# A minibinder against Geodia barretti luciferase

The target is a luciferase sequence from Geodia barretti: MKLYREAAVAKGNDVDDAYVRMPIYVGDSMEEVRADTEESTMRAFRRTADTYIRTVEAEGANASAERRQRAEQLLNTTYDDLLADRVAYGSPEQVAERLISIRDGLGLTGFIMEPNLGGSVPAERVQKSIRLYAEEVGPALRE

The starting minibinder has 63 residues: MITIKIREISEDELELDIDSDGSSSSSILKILEKKEDEDGVYIVALPEGKDDNRYFLIHRFKK

Structure prediction before any mutation:
Amino acid sequence: MKLYREAAVAKGNDVDDAYVRMPIYVGDSMEEVRADTEESTMRAFRRTADTYIRTVEAEGANASAERRQRAEQLLNTTYDDLLADRVAYGSPEQVAERLISIRDGLGLTGFIMEPNLGGSVPAERVQKSIRLYAEEVGPALRE
Amino acid sequence: MITIKIREISEDELELDIDSDGSSSSSILKILEKKEDEDGVYIVALPEGKDDNRYFLIHRFKK
């Protein structure tokens, strides 16, 4: 998928390092994760989508059919669509499975976890998510 | 193409540079916690000027 490649290249202290920065959020259950993240994530997505849609509107009749179709797809994107395609949210097992696939597909040597896409997740929930990642997801990525 | 550069400036700070087509950004993050174990290196960092809820976790896998 092309969206993982947009963030796949990073230079750490070692020239062979390869990182992805992406929204990652770990909770005890998908129900908890949705409660913590849906409003914040959708607000961030809508803001970005609205910028693109306004650009297409400014192009008017010059906008290609492809660009108009993408704008309509962005208007109709749901939280569940983002879960499938753009973010790695879930229980530790769900997130680990997703990140292993991304790591192996891109040859990554690390992740940059962005747990508060949109900025509305309270600090205590963010801290819990980071702890769950380190305690549960990180060990699964060793393999 | 997006290029991400991570550089530890000191024991307390790192620089995160993101360069994508048509834009780039650079931010300094305060390192709040760093540990290394059998699962890799973990760095918890907070961008300067952001609310306390904007933490990032950087996880470098064990080589």

The binder's last strand pairs with a target strand, L57 and H59 making backbone hydrogen bonds to target M113 and F111. On one side, I4, I6, F56 and I58 cover target I112, near Y19 and R21. On the other, Y42, Y55 and the acidic pair E38 and D39 meet the target's helical stretch from V126 to R142.

Nothing here is measured: structures and outcomes alike are computed predictions. Each mutant is built on the best design so far, and residues belong to the binder unless assigned to the target.

## The N-terminus, pairing strand and acidic loop

The T3M variant shows essentially unchanged predicted binding. The loop threonine only grazes target V9, whereas methionine reaches target Y4 and L108. Elsewhere, R60 loses its salt bridge to target D14, which may offset the added packing. We keep the starting design.

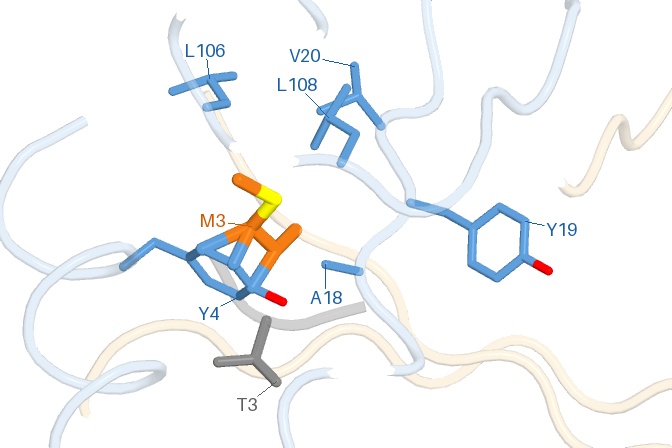
T3M near target Y4 and L108, with the old binder overlaid on the new pose, the old side chain gray, the new one orange and target residues blue. In every panel, a dashed line is a polar contact in that particular model; the text counts only contacts that most of the models share.

Applied to this binder, F56Q + R60K + F61V is predicted to be neutral. Glutamine keeps target E114 but gives up R21 and I112, while lysine retains one of two salt bridges, to target D17. Valine covers much less than F61 yet preserves the backbone bond to target T109. Neither ring seems indispensable, but the set is not adopted.

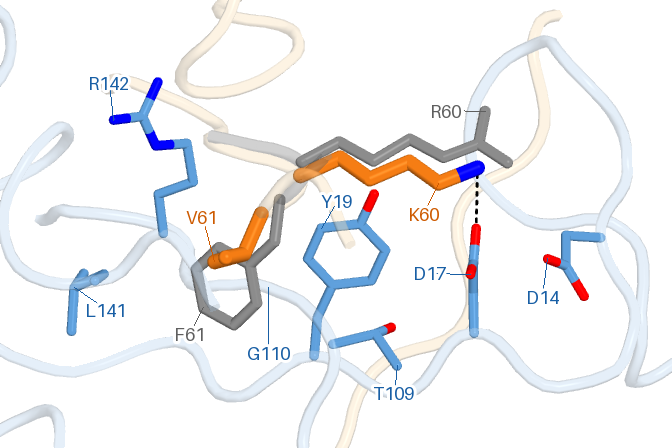
F61V and R60K with target D14, D17, Y19, T109 and L141.

The I2L complex is modelled as about as tight as the starting one. Isoleucine rests against target E6 and A7, and leucine finds no lasting partner, so that contact probably contributes little. I2 stays.

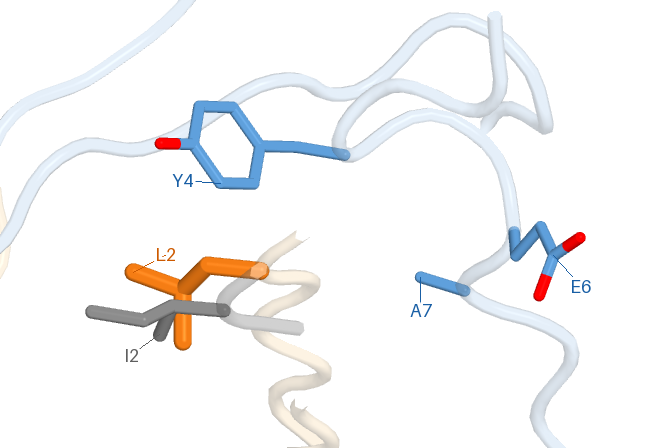
I2L beside target Y4, E6 and A7.

With E38K, predicted binding appears unaffected. Glutamate lies against target R142, which lysine hardly reaches. Perhaps the flexible side chain simply avoids the like charge. We retain E38.

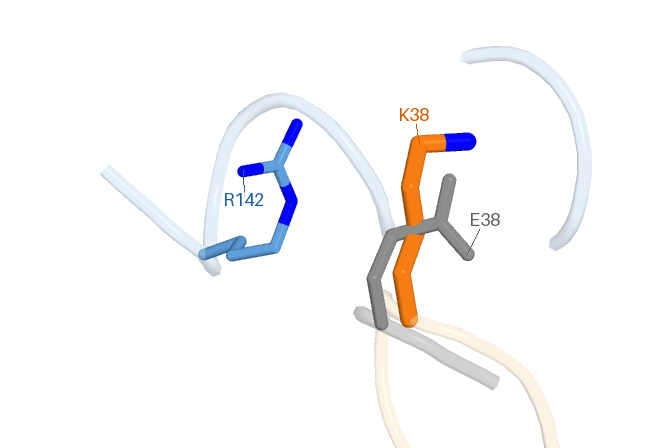
E38K next to target R142.

Following I6E + Y55V + L57I, the complex is predicted to be less stable, and the mutant is dropped. Glutamate keeps target Y19 but leaves I112. Valine loses tyrosine's contacts with target V126, Q127 and I130, and I57 keeps its backbone bond while exchanging target Y133 for P115. The binder shifts, plausibly from thinner packing on both sides, though no single mutation can be blamed.

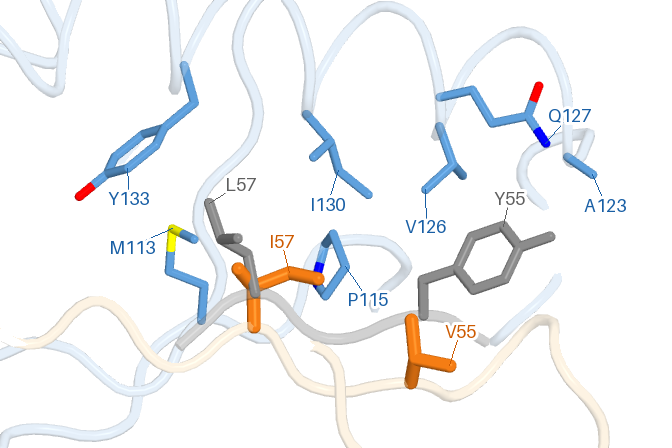
L57I and Y55V among target M113, P115, V126, Q127, I130 and Y133.

As a result of D39N, predicted affinity is neither gained nor lost. Asparagine still sits on target G138 and P139 but cannot form the salt bridge to R142, suggesting that this charge is dispensable here. D39 remains.

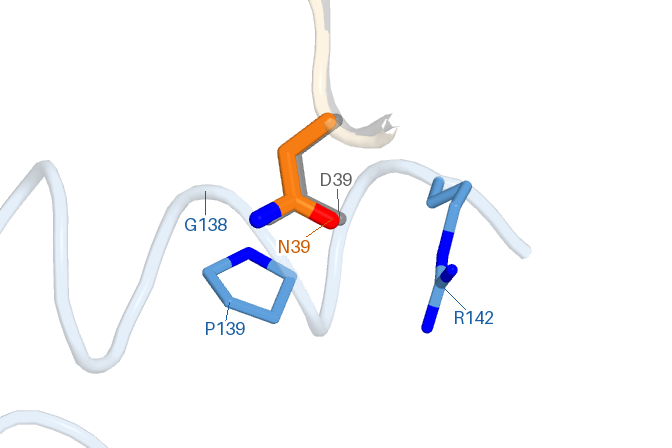
D39N with target G138, P139 and R142.

The I6S + H59M + R60Y variant shows sharply reduced predicted binding and is discarded. It removes a hydrophobic group from target Y19 and I112, the histidine that hydrogen-bonds to target Y133, and the charge that pairs with target D14 and D17. The mutant cannot be placed reliably, so its new contacts are unknown.

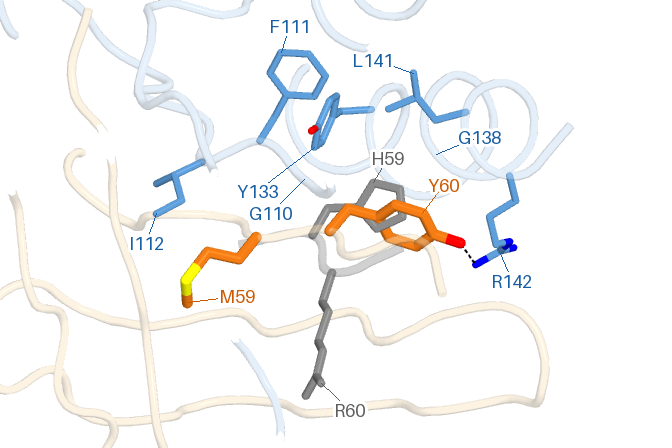
R60Y and H59M with target F111, I112, Y133 and G138.

## The helical face and the first strand

Applied to the starting design, Y55K is predicted to benefit binding, and it gives the best design so far. Like tyrosine, this loop lysine lies along target V126, Q127 and I130 and hydrogen-bonds to Q127. A long aliphatic stem with a polar tip plausibly suits that mixed surface, which the shorter valine did not reach. The nearly identical contacts do not explain why lysine wins.

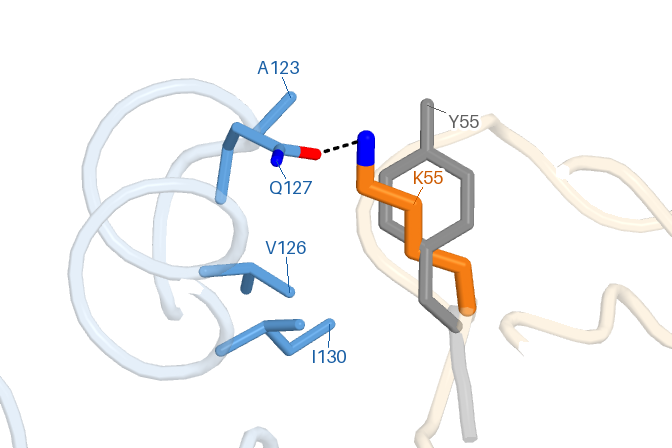
Y55K against target A123, V126, Q127 and I130.

The complex with E8R added is expected to be about as tight as with Y55K alone. This first-strand glutamate merely brushes target L3 and Y4, and arginine makes no persistent contact, consistent with a peripheral position. We leave it out.

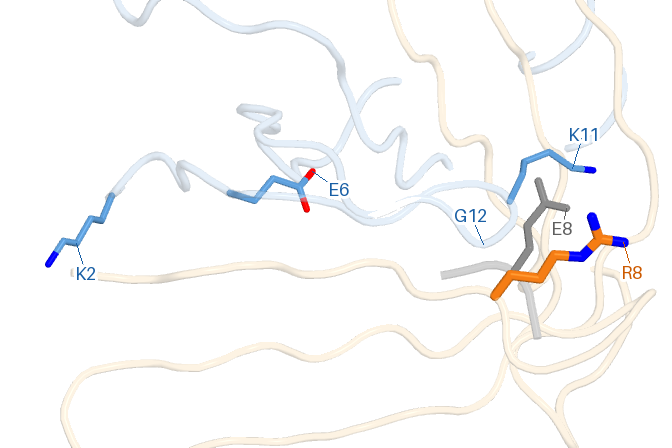
E8R with target K2, E6, K11 and G12.

In the presence of I6E + E8K + R60P, predicted binding is diminished, so none is kept. Position 6 loses target Y19, and K8 finds no partner. Proline still touches target Y19 but forfeits the salt bridge to D17, and the binder shifts, also breaking the bridge from D39 to target R142. Proline may strain the strand, although I6E is shared with an earlier weakened mutant.

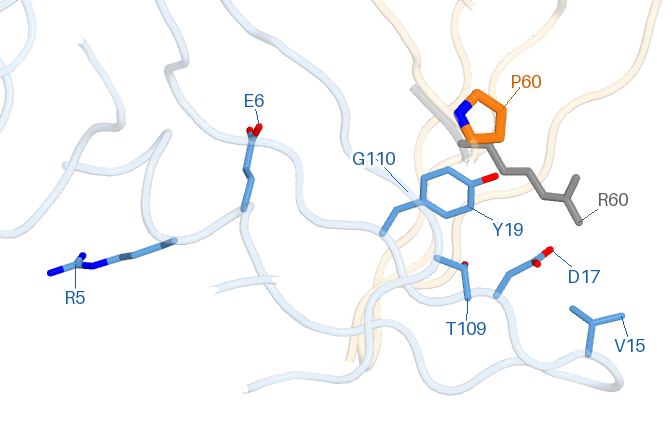
R60P near target D17, Y19, T109 and G110.

## Around target Y133 and R142

Following E38I, the modelled complex is far less stable, with no dependable placement, and we keep glutamate. In the Y55K design, E38 forms a salt bridge with target R142. Charge loss alone is a doubtful explanation, since lysine was tolerated in the starting design. A branched hydrophobe may suit this loop poorly.

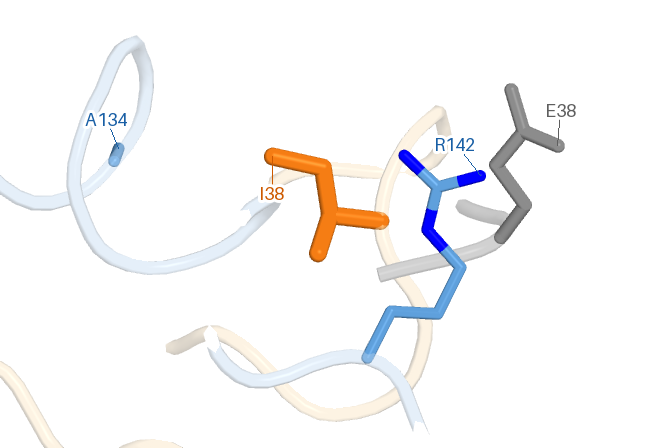
E38I overlaid on the earlier design's pose, with target A134 and R142.

As a result of E36A + D39M + F56S, much of the predicted affinity is lost, and the set is rejected. E36 has no regular target partner, but D39 bridges to target R142 and F56 covers target I112. Earlier mutants tolerated N39 and Q56, so these particular replacements or their combination may be responsible. The binder's position is too uncertain to say more.

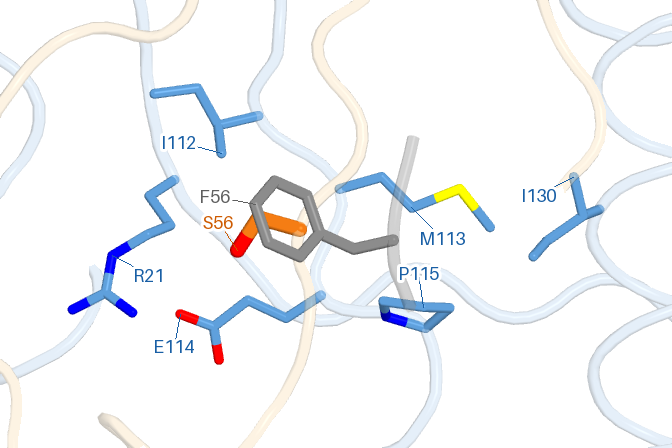
F56S with target R21, I112 and E114.

The V44I variant shows about the same predicted binding and is not carried forward. From the fourth strand, both side chains touch target I130, and the extra carbon brings no evident advantage.

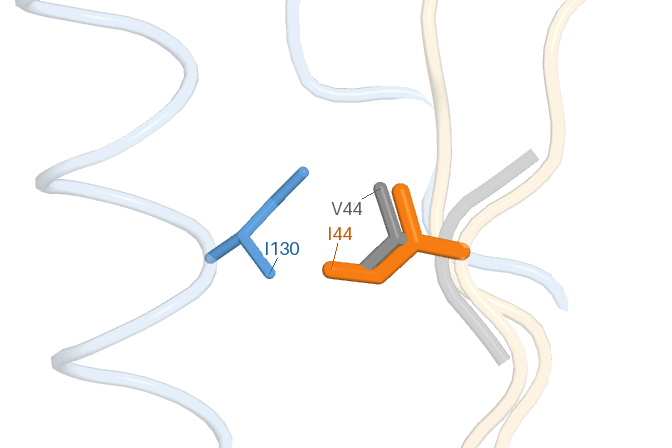
V44I beside target I130.

On its own, H59L is predicted to be severely detrimental. Histidine sits in the pairing strand, contacts target Y133 and G138, and hydrogen-bonds to that tyrosine. Leucine cannot make the side-chain bond, and no convincing binding mode emerges. Together with the poor H59M-containing mutant, this suggests a need for histidine's polar ring, which we retain.

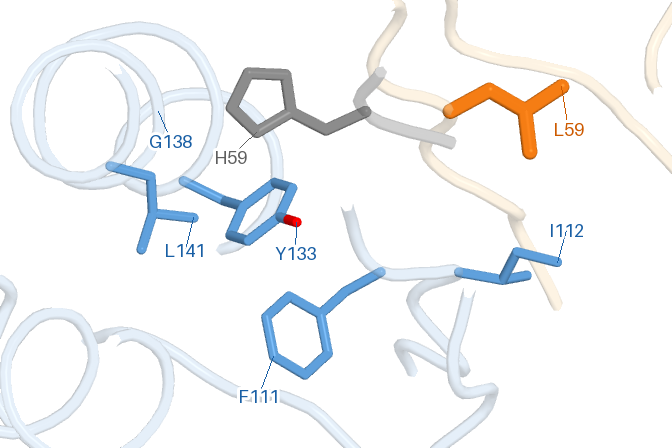
H59L among target F111, Y133, G138 and L141.

## The surface around target Y19 and I112

The I6V + F56L + K63R complex is predicted to be tighter, and all three join Y55K in the best design so far. Valine keeps target Y19, leucine touches target E114 as well as I112, and the previously unengaged position 63 just reaches target V15. R54 also gains a salt bridge to target E114, and I58 meets target Y19. Smaller hydrophobes may let the surfaces settle together, but the credit cannot be divided.

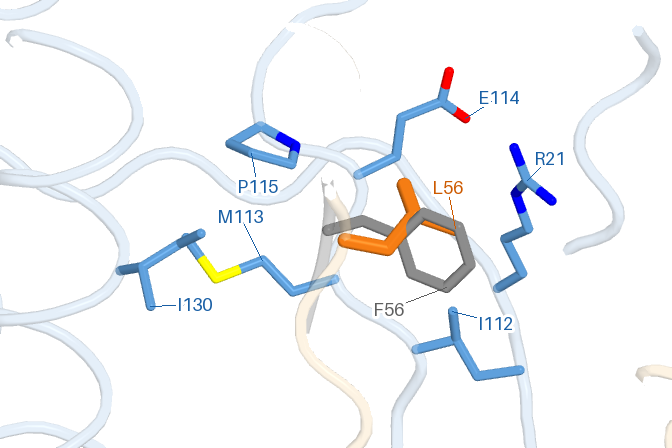
F56L against target R21, I112 and E114.

With I4Y + L16K + Y42N, binding appears diminished in the prediction, and we set the mutant aside. Y4 preserves the backbone bond to target Y19 but moves its packing from that residue to target R21 and I112. K16 abandons target I112, and N42 only skims target Y133 where tyrosine covered both Y133 and A134. The binder shifts, perhaps because two hydrophobic contacts weaken together.

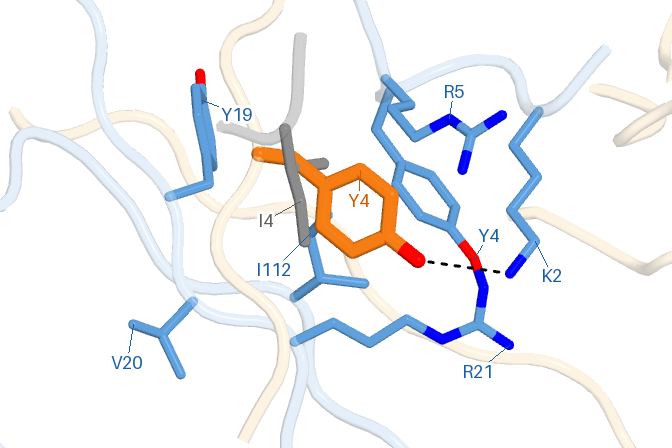
I4Y with target Y19, R21 and I112.

Following R63N, the computed complex is about equally stable. Only a glancing contact with target V15 disappears, so the terminal side chain probably matters little. R63 stays.

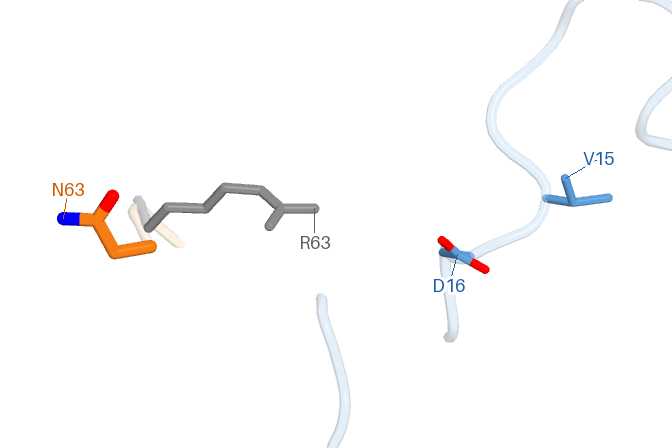
R63N near target V15 and D16.

As a result of V6A + L56R + R60H, predicted affinity falls steeply, and none is retained. Alanine scarcely reaches target Y19, although histidine keeps its contact with that residue and adds a hydrogen bond. R56 trades packing against target I112 for a salt bridge to E114, placing its charge near target R21. Repulsion and lost hydrophobic cover could outweigh the new polar bonds.

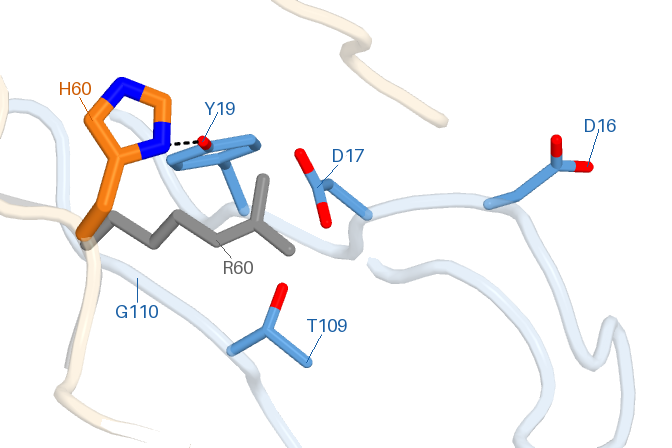
R60H with target D17, Y19 and T109.

The T3I variant shows improved predicted binding and is kept. Threonine here contacts target A8, whereas isoleucine lies against target A18. M1 now reaches target M22 and I102, and L56 adds target R21. The hydrophobic branch may help seat the N-terminus. Methionine was neutral in the starting design, so shape or the surrounding mutations probably matter too.

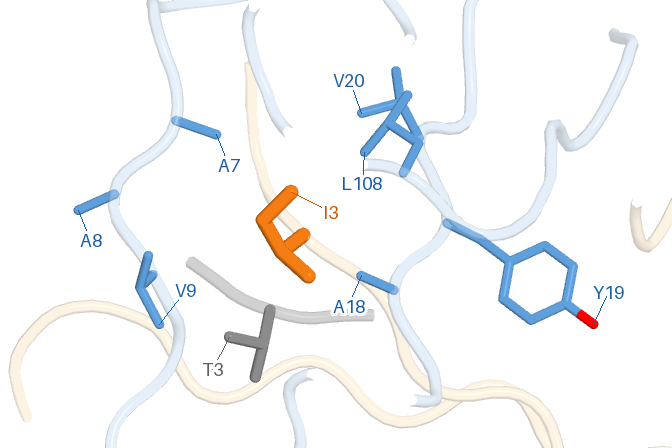
T3I among target A8, A18, Y19 and V20.

## The whole interface

The best design overall carries T3I + I6V + Y55K + F56L + K63R and is predicted to bind far better than the start, with a confidently modelled interface.

Its sequence is: MIIIKVREISEDELELDIDSDGSSSSSILKILEKKEDEDGVYIVALPEGKDDNRKLLIHRFKR

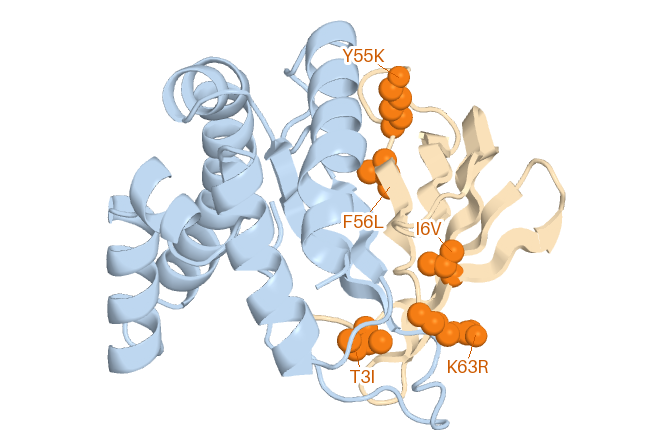
The final complex, with the target pale blue, the binder pale orange and side chains that differ from the start as orange spheres.

The predictions favor a binder that pairs its backbone with target M113, F111 and T109 through positions 57, 59 and 61, and with target Y19 through position 4. Single mutants support histidine at 59 facing target Y133, lysine at 55 along target V126 and I130, and isoleucine at 3. Beside target R142, position 38 does best with a flexible polar side chain.

Combined mutants suggest, less firmly, keeping aliphatic residues at 4, 6, 16 and 56 over target Y19 and I112, and tyrosine at 42. Arginines at 54 and 60 complement target E114 and D17, while positions 2, 8 and 63 seem permissive. The predictions argue most directly against leucine at 59 and isoleucine at 38, and more tentatively against charged or very small residues on the hydrophobic patch and proline in the pairing strand.